Side-chain substitutions in a minibinder against PuuR

The site on PuuR, an HTH-type transcriptional regulator from Streptococcus, asks a binder to cover a largely nonpolar, helical surface. Leucine, isoleucine, valine and phenylalanine side chains lie beside lysines and an asparagine, so a partner has to shield hydrocarbon from water while leaving the polar groups solvated or paired. All structures and binding outcomes described here are computed predictions, not measurements.

The target sequence is: MEANQLQKYIAERIRECRKEQNLSQEQLSNQAGLGVKAIQNIENMKYDFKIHTLERVLTALGMTVEDFFNFPLSNNSVPITTLIDNISDLSHTKKLKIISLFNEIVKNID

The starting binder, 76 residues long, is: SKFMKLKKMVKKEFEKIGLDELPEEAFEELQEKFVAIVLMYKEDPERGEYLFFKFLDGDEEAIEEIRKLVEKYKNQ

A model of the two together, with the target as the first chain:
């Protein structure tokens, strides 16, 4: 595994999410209750930051950890594209709808 | 073909469920496997039902059998 791969991912996701909300680095720092350069330093990977710092940033962005990392937190981690490709990982609600559709189709097929 | 007509109908129903959020290739594969299982159910209801629930469970052996059925029914 490459060094700093997770830190790079987090930095890039923060920048992306911040820009989507039309926030400057300073504005997001203020909203997260952090020092004025905190977001700049995080996005430029100037140092390791505490997990609580990340939590504050996500709260300011209005995002859950799941939204930010785009994968389920309740299981062993798997890349999100792999999870989407596997029908066994579909939500329980979607599986029930697929079952209902199957029953409906087989009743009406010649 | 019967396979393609059923696939078009299944695609529309899957879009209502929100399955079109999957990558395009995965979405098409799901449609084809579902259709193949429906057609197997018509030929052999017990086998079709077995394959359907094994498919939902992600059983690799069942998925491989279903893939072969997709090729069979596509060529009819």
């Amino acid at each position: 595994m490459e060094a700093n791969q997770l830190q790079k991912y987090i930095a890039e996701r923060i920048r992306e999410c911040r820009k989507e909300q039309n926030l400057s680095q300073e504005q997001l720092s203020n909203q997260a209750g952090l020092g004025v350069k905190a977001i700049q330093n995080i996005e430029n990977m100037k140092y390791d930051f505490k997990i609580h710092t990340l939590e504050r940033v996500l709260t300011a962005l209005g995002m859950t950890v799941e939204d930010f990392f785009n994968f389920p937190l309740s299981n062993n981690s798997v890349p999100i594209t792999t999870l989407i490709d596997n029908i066994s990982d579909l939500s329980h609600t979607k599986k029930l709808k697929i079952i209902s559709l199957f029953n409906e189709i087989v009743k009406n097929i010649d | 073909s019967k396979f393609m007509k059923l696939k078009k109908m299944v695609k529309k129903e899957f879009e209502k469920i929100g399955l079109d959020e999957l990558p395009e290739e995965a979405f098409e594969e799901l449609q084809e496997k579902f259709v193949a299982i429906v057609l197997m159910y018509k030929e052999d209801p017990e086998r079709g039902e077995y394959l359907f629930f094994k498919f939902l469970d992600g059983d690799e052996e069942a998925i491989e059998e279903i893939r072969k059925l997709v090729e069979k029914y596509k060529n009819q």

In the starting model, F34, I37, V38 and Y41 on binder helix 2 gather around target F102. Helix 1 runs along target K94, K97, L101, I105 and I109, while helix 3 meets target I87, I98, I99 and F102. Each variant is made from the running best, initially this design, and every substitution is in the binder.

One would expect the L30→W variant, altered in helix 2, to bind about as tightly as the starting design. Binder L30 rests against target I87, but the much larger tryptophan cannot be placed reliably, so the contacts do not explain the tie. The starting design remains the running best.

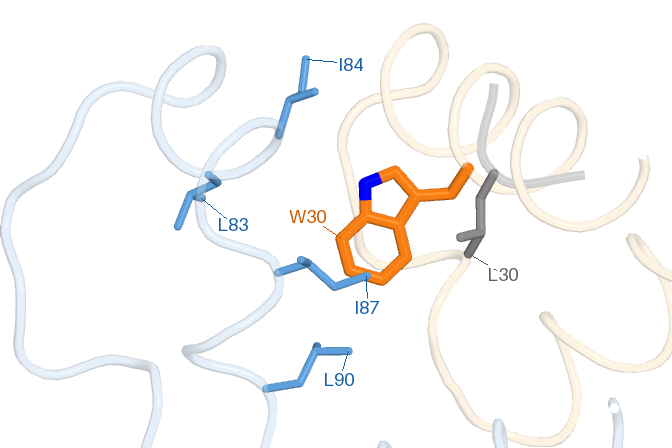
L30→W near target L83, I84, I87 and L90, with the old side chain in gray, the new one in orange and target residues in blue. In every panel, a dashed line is a polar contact in that particular model; the discussion ignores those that don't recur across predictions.

With F34→N in helix 2 and F52→Y and L56→W in helix 3, the predicted grip on the target is looser than before. The original residues together cover target I87, I98, I99, L101, F102 and I105, and the variant has no dependable binding geometry. Replacing a central aromatic ring with a small amide plausibly costs nonpolar coverage, although any of the three substitutions could contribute. None is kept.

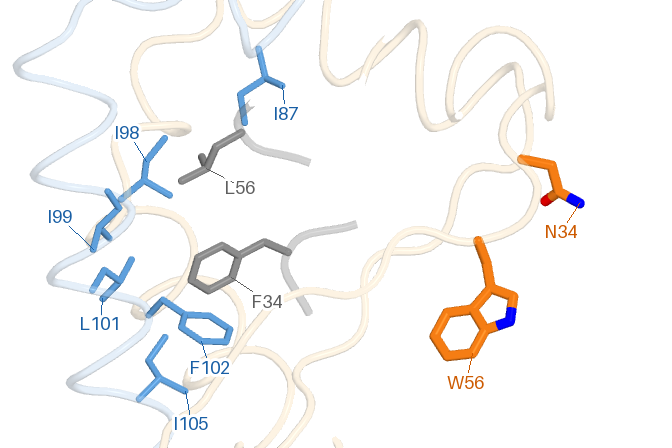
L56→W and F34→N laid onto the earlier design's pose, with target I87, I98, I99, L101, F102 and I105.

The combination of L22→M in the loop after helix 1, F52→L in helix 3 and E60→I in helix 4 is expected to improve binding greatly. Binder L22 only grazes target I84, whereas M22 lies against target N86. Binder L52 keeps target F102 but gives up the phenylalanine's contacts with I98 and I99. Binder I60 reaches target I84, where the glutamate has no lasting partner, and hydrocarbon probably suits that surface better than a carboxylate.

Elsewhere, binder E29 gains target L83, binder L56 gains target I98 and a backbone hydrogen bond to target K95, and binder L19 leaves target L90. The credit cannot be divided among the substitutions, and all three enter the running best.

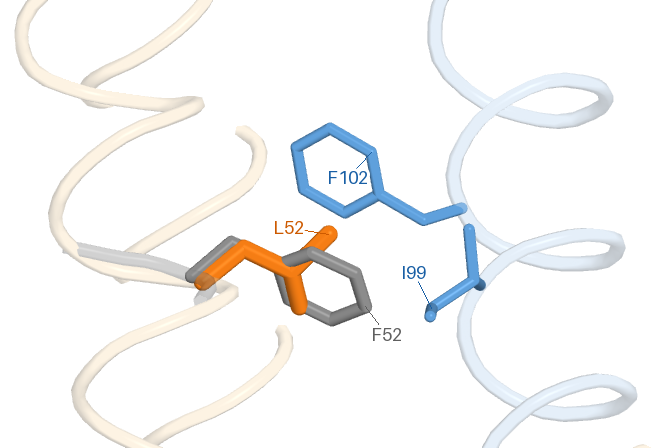
F52→L beside target I99 and F102, with the old binder laid onto the new pose.

For the variant with I17→H in helix 1, Y41→M in helix 2 and G58→N in the loop after helix 3, predicted affinity falls far below that of the running best. Beforehand, binder I17 lies along target K94 and K97, Y41 covers target F102 and V106, and G58 skims target I84 and I87. The variant's placement is too uncertain to show which contacts suffer, and it is set aside.

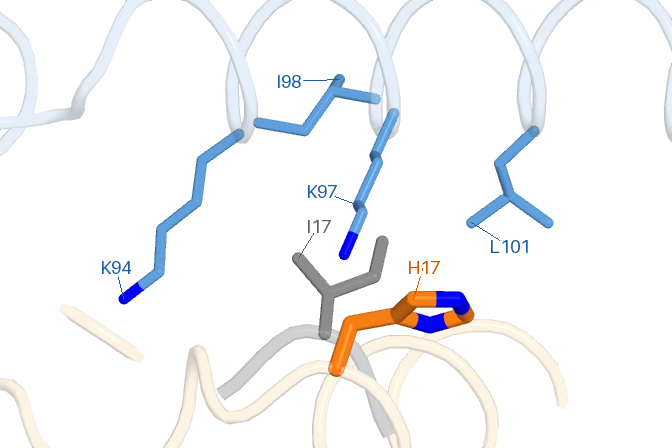
I17→H laid onto the earlier design's pose, with target K94, K97, I98 and L101.

If Y41→M alone is engineered into this binder, the target is predicted to find it a looser partner. Methionine still touches target F102 and V106, and binder V38 also picks up V106, so no missing contact explains the result. A flat, rigid ring may cover this patch better than a flexible thioether chain. Y41 stays.

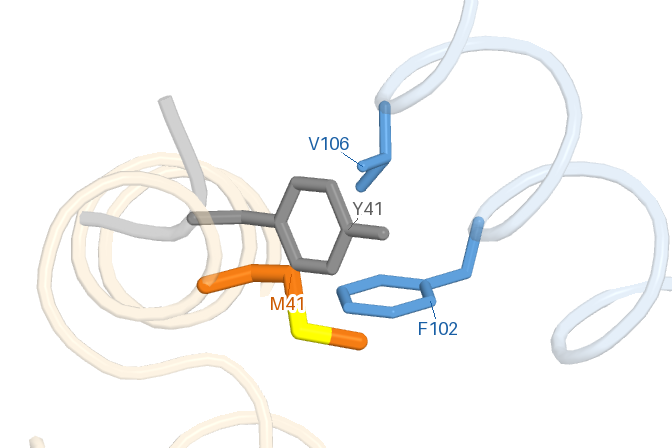
Y41→M beside target F102 and V106.

One would expect the A26→V variant, changed in helix 2, to bind more tightly than the running best. Alanine scarcely reaches target V78, L83 and N86, while valine settles against N86. Binder M22 also gains target L90, although binder E29 and E64 lose target L83 and I80, respectively. The two added methyl groups probably fill space that alanine leaves open. V26 is carried forward.

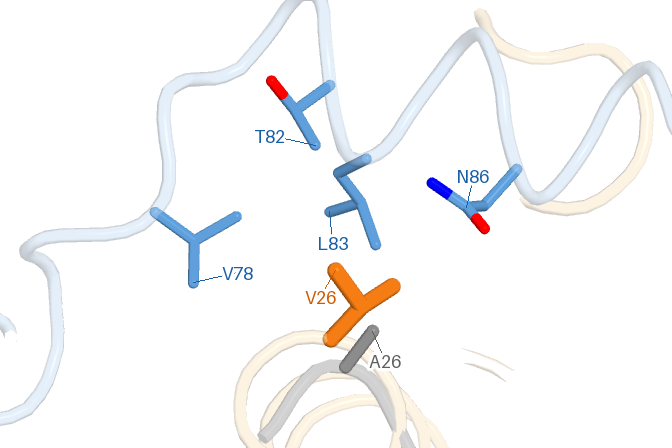
A26→V among target V78, T82, L83 and N86.

With M22→Q in the first loop, L30→V in helix 2 and I60→M in helix 4, the modelled grip is looser than before. Glutamine only brushes target N86 and L90, both of which binder M22 contacts. Position 30 is marginal before and after, moving from target I87 toward L83, and M60 touches target I80 and I84 as I60 now does. Poorer packing by the more polar loop residue is a plausible cause, though it is not isolated. The running best stands.

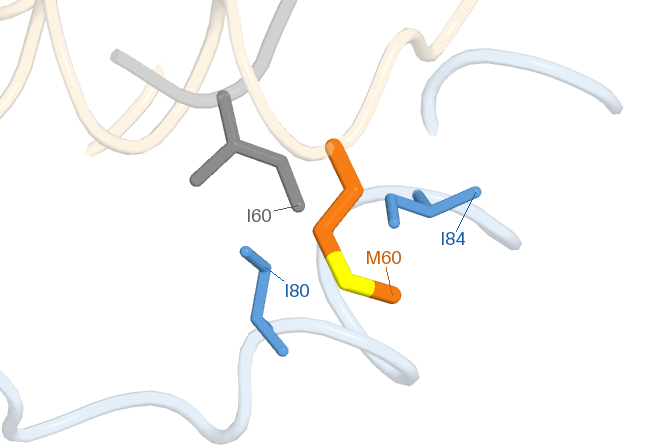
I60→M beside target I80 and I84.

E29→F, in helix 2, is expected to weaken binding. The glutamate lies against target V78, whereas the ring meets target L83. Binder V26 also gains L83 and binder K42 hydrogen-bonds to the backbone of target V106, but binder K33 loses L83 and binder I17 loses target K94. Accommodating the ring may cost more than its nonpolar contact returns. E29 is retained.

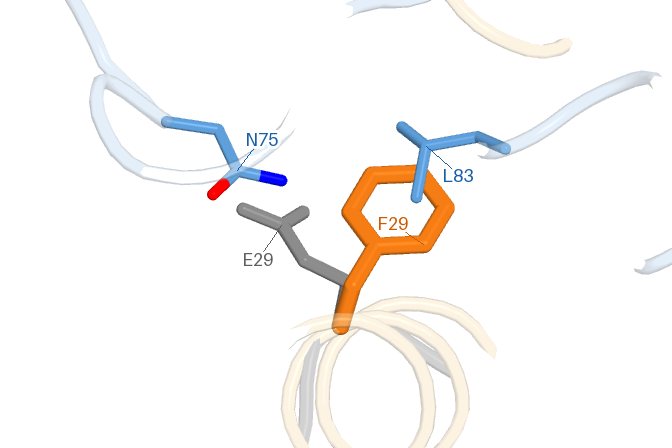
E29→F near target N75 and L83, with the old binder laid onto the new pose.

For variant K33→Q, also in helix 2, computed affinity increases relative to the running best. Lysine rests on target L83, which glutamine hardly touches. Binder E29 moves from target V78 onto L83, while binder L30 and E64 regain target I87 and I80, respectively. The benefit thus seems indirect, with a shorter, uncharged side chain perhaps letting the surrounding surface seat more closely. Q33 joins the running best.

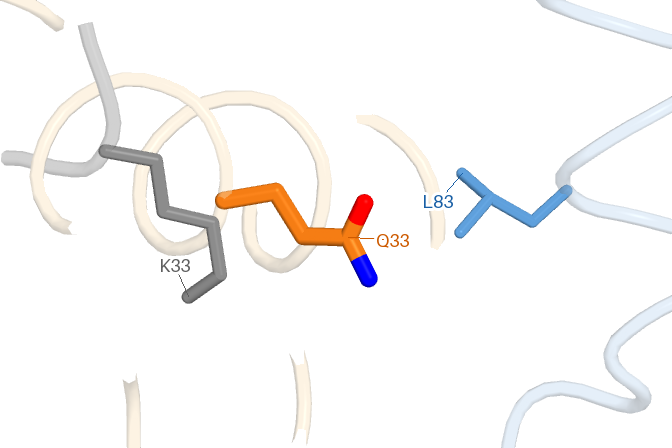
K33→Q beside target L83.

If E25→M is introduced in helix 2, the target is predicted to find the binder an essentially unchanged partner. Glutamate grazes target V78, and methionine lies against target S77. A small polar residue at the rim probably offers little nonpolar surface to bury. The substitution is not adopted.

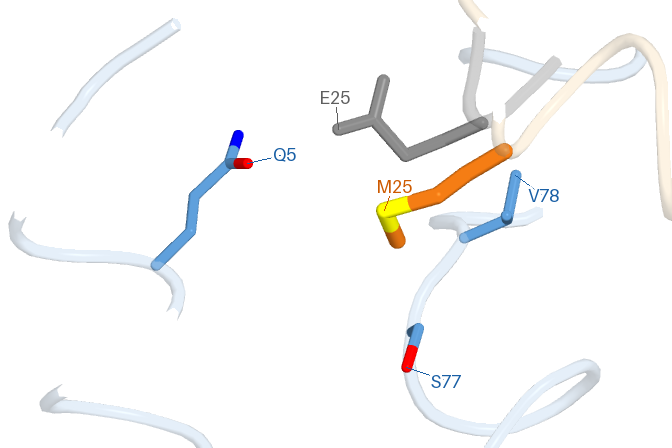
E25→M near target Q5, S77 and V78.

One would expect the variant with M9→F in helix 1, G58→I in the loop after helix 3 and R67→H in helix 4 to bind much more weakly. F9 preserves the contact with target I105, but I58 lacks even glycine's faint contact with target I84 and I87. Binder R67 hydrogen-bonds to the backbone of target V78 and lies on I80, and the shorter histidine does neither. The binder shifts, with its I60 and E64 leaving target I80 and its I63 leaving target I84. This suggests that helix 4 loses its seating, whether through the missing arginine, a less flexible loop or the changes together. None is carried forward.

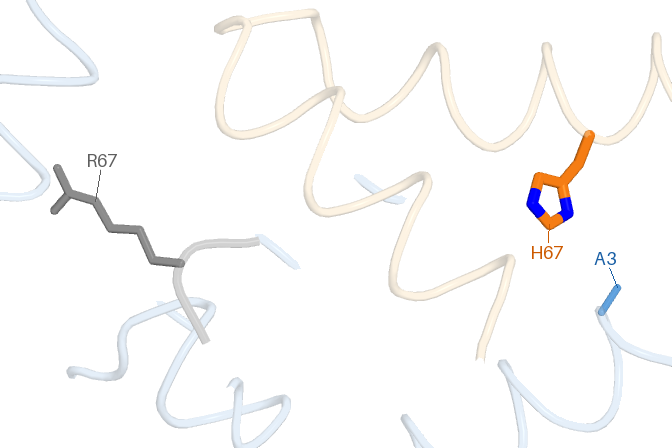
R67→H with target A3, with the old binder laid onto the new pose.

With I17→D in helix 1, I37→Y in helix 2 and I60→Y in helix 4, the predicted grip is far looser than before. Binder I17 spans target K94, K97 and I98, while aspartate keeps only K97, with which it forms a salt bridge. Y37 largely loses the isoleucine's contact with target F102, and Y60 retains target I80 and I84. Binder L19 and I63 gain target K94 and L83, respectively, but binder L30 leaves target I87. The new charge pair apparently cannot offset the disturbed packing, and the running best is unchanged.

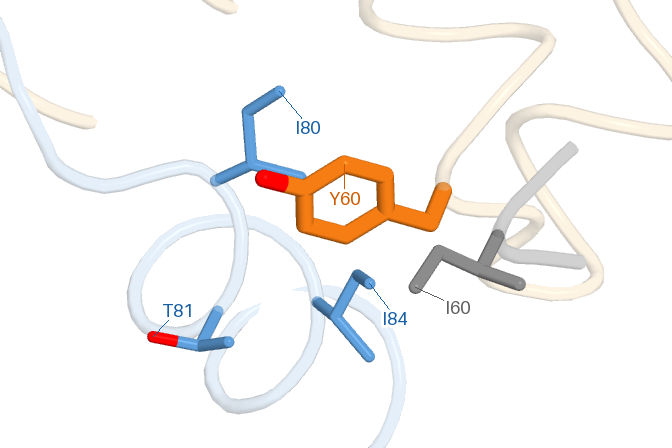
I60→Y beside target I80, T81 and I84.

V26→G, in helix 2, is expected to weaken binding sharply. Valine's contact with target N86 gives way to faint approaches to V78, L83 and N86, and binder I17 and M22 lose target I98 and L90, respectively. The predicted order here, valine over alanine over glycine, fits a need to fill space, and glycine may also destabilize the helix. V26 stays.

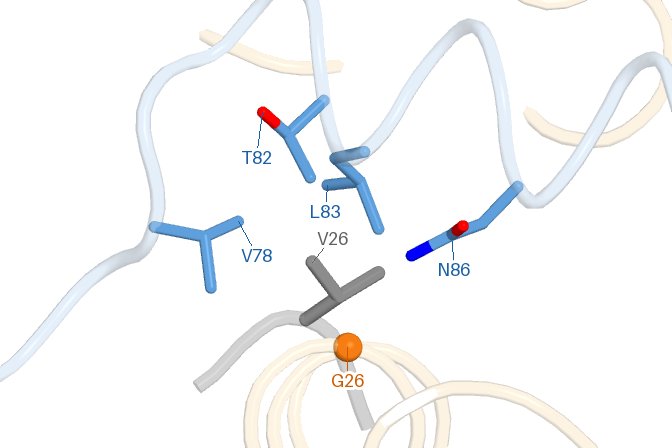
V26→G among target V78, T82, L83 and N86.

For variant I63→V, in helix 4, predicted affinity roughly matches that of the running best. Isoleucine touches target I80 and I84, and valine keeps only I80, while binder V26 gains target L83. The missing carbon may matter little because binder I60 also covers I84. The running best keeps I63.

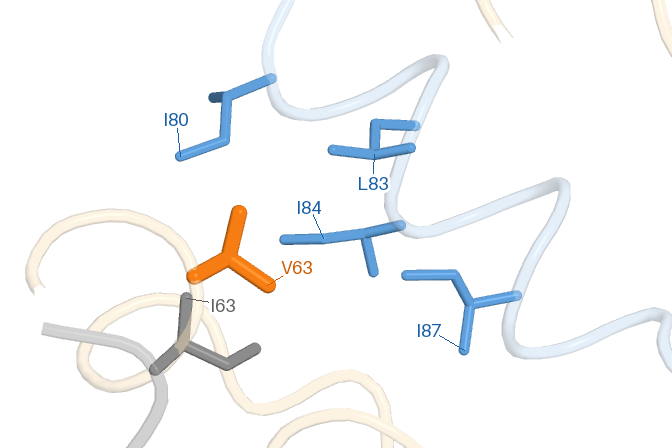
I63→V near target I80, L83, I84 and I87.

If I17→M, F34→I and I63→Y are built into helices 1, 2 and 4, the target is predicted to find the binder a much looser partner. M17 holds target K97 and I98 but loses K94, and Y63 adds target L83 to I80 and I84. Binder F34 spans target I98, L101, F102 and I105, whereas isoleucine merely brushes I98. Binder M22 also leaves target N86, though L19, V26 and V38 of the binder gain contacts. Loss of the broad ring is the likeliest cause, but F34 is not changed alone. The variant is dropped.

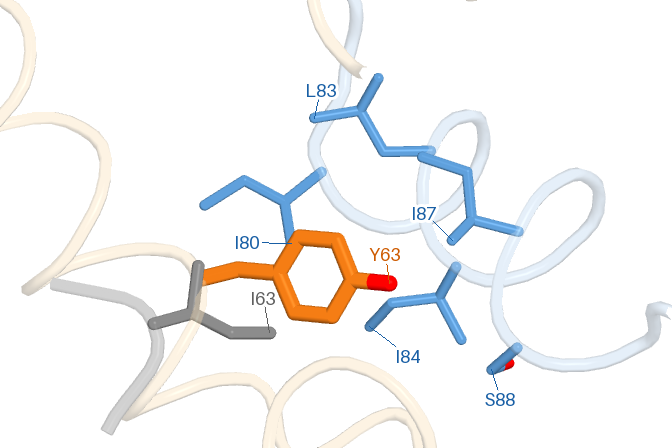
I63→Y among target I80, L83, I84, I87 and S88.

One would expect the variant with I17→Q in helix 1, E28→V in helix 2 and I60→W in helix 4 to bind about as tightly as the running best. Q17 retains only target K97, V28 loses a faint contact with target L73, and W60 adds target T81 to I80 and I84. Binder M22 leaves target N86 and L90, but binder E25 gains target V78, and target K94 is taken up by binder L19 and a hydrogen bond from the backbone of binder G18. Gains and losses may cancel, and the substitutions are not kept.

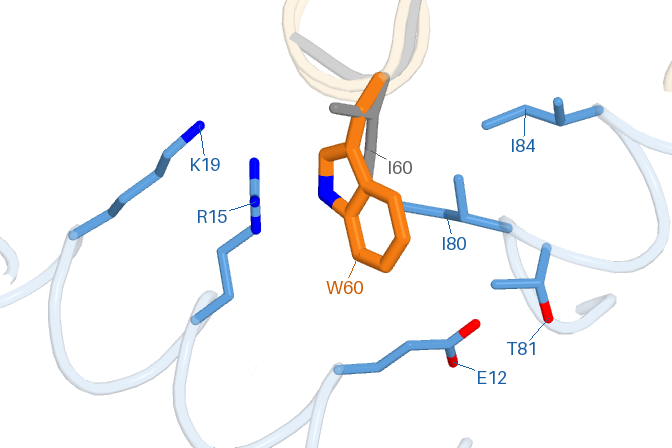
I60→W with target E12, R15, K19, I80, T81 and I84, with the old binder laid onto the new pose.

With L6→Y in helix 1, E25→Y in helix 2 and F55→E in helix 3, the computed grip is looser than before. Y25 settles on target V78, which glutamate only grazes, but Y6 and E55 largely give up the contacts with target I109 and I87, respectively. Binder L52 gains target I99, and binder E64 loses target I80. A carboxylate is probably a poor neighbor for I87, although its share of the effect is unknown. The running best stands.

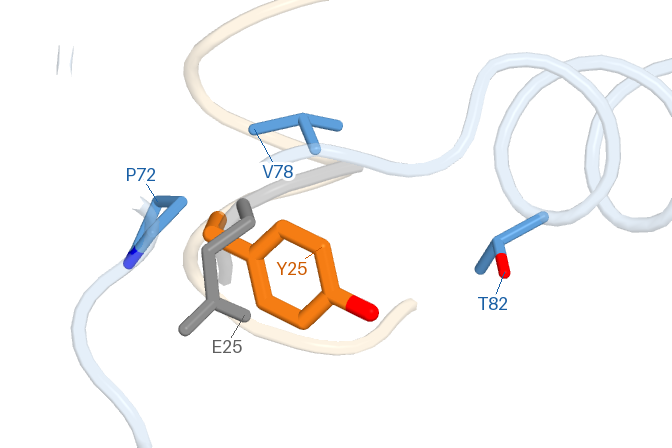
E25→Y near target P72, V78 and T82.

The best design overall carries L22→M, A26→V, K33→Q, F52→L and E60→I. It is predicted to bind far more tightly than the starting design, and its interface is modelled with confidence.

Its sequence is: SKFMKLKKMVKKEFEKIGLDEMPEEVFEELQEQFVAIVLMYKEDPERGEYLLFKFLDGDIEAIEEIRKLVEKYKNQ

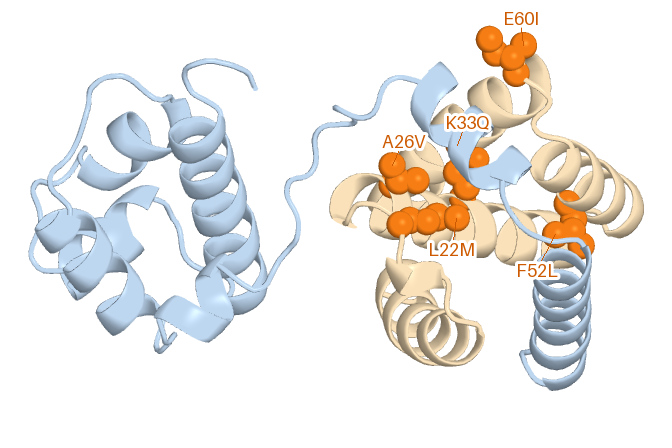
The whole final complex, with the target in pale blue, the binder in pale orange and the side chains that differ from the start as orange spheres.

The predictions favor a broad nonpolar face centered on target F102 and its neighbors I98, L101, I105 and V106. Aromatic binder residues F34 and Y41 carry this region, supported by aliphatic I37, V38 and L52, although only the preference for Y41 is tested alone. Binder L6, M9, F14 and I17 extend the coverage along helix 1, and F53, F55 and L56 shield target I87 and I99. Near target N86 and L90, the favored binder residues are a compact valine at 26 and, less certainly, methionine at 22, while neutral glutamine is preferred to lysine at 33. Target I80 and I84 are met by nonpolar residues at binder positions 60 and 63, with some apparent latitude in size, beside the hydrogen bond from binder R67 to the target backbone.

The predictions disfavor glycine at binder position 26, phenylalanine at 29 and methionine at 41. On the less direct evidence of combined substitutions, they also argue against removing the ring at 34, placing an acid at 17 or 55, and replacing G58 or R67. Added hydrophobic bulk at the rim brings no predicted gain by itself, and a new contact appears most useful when the central packing stays intact.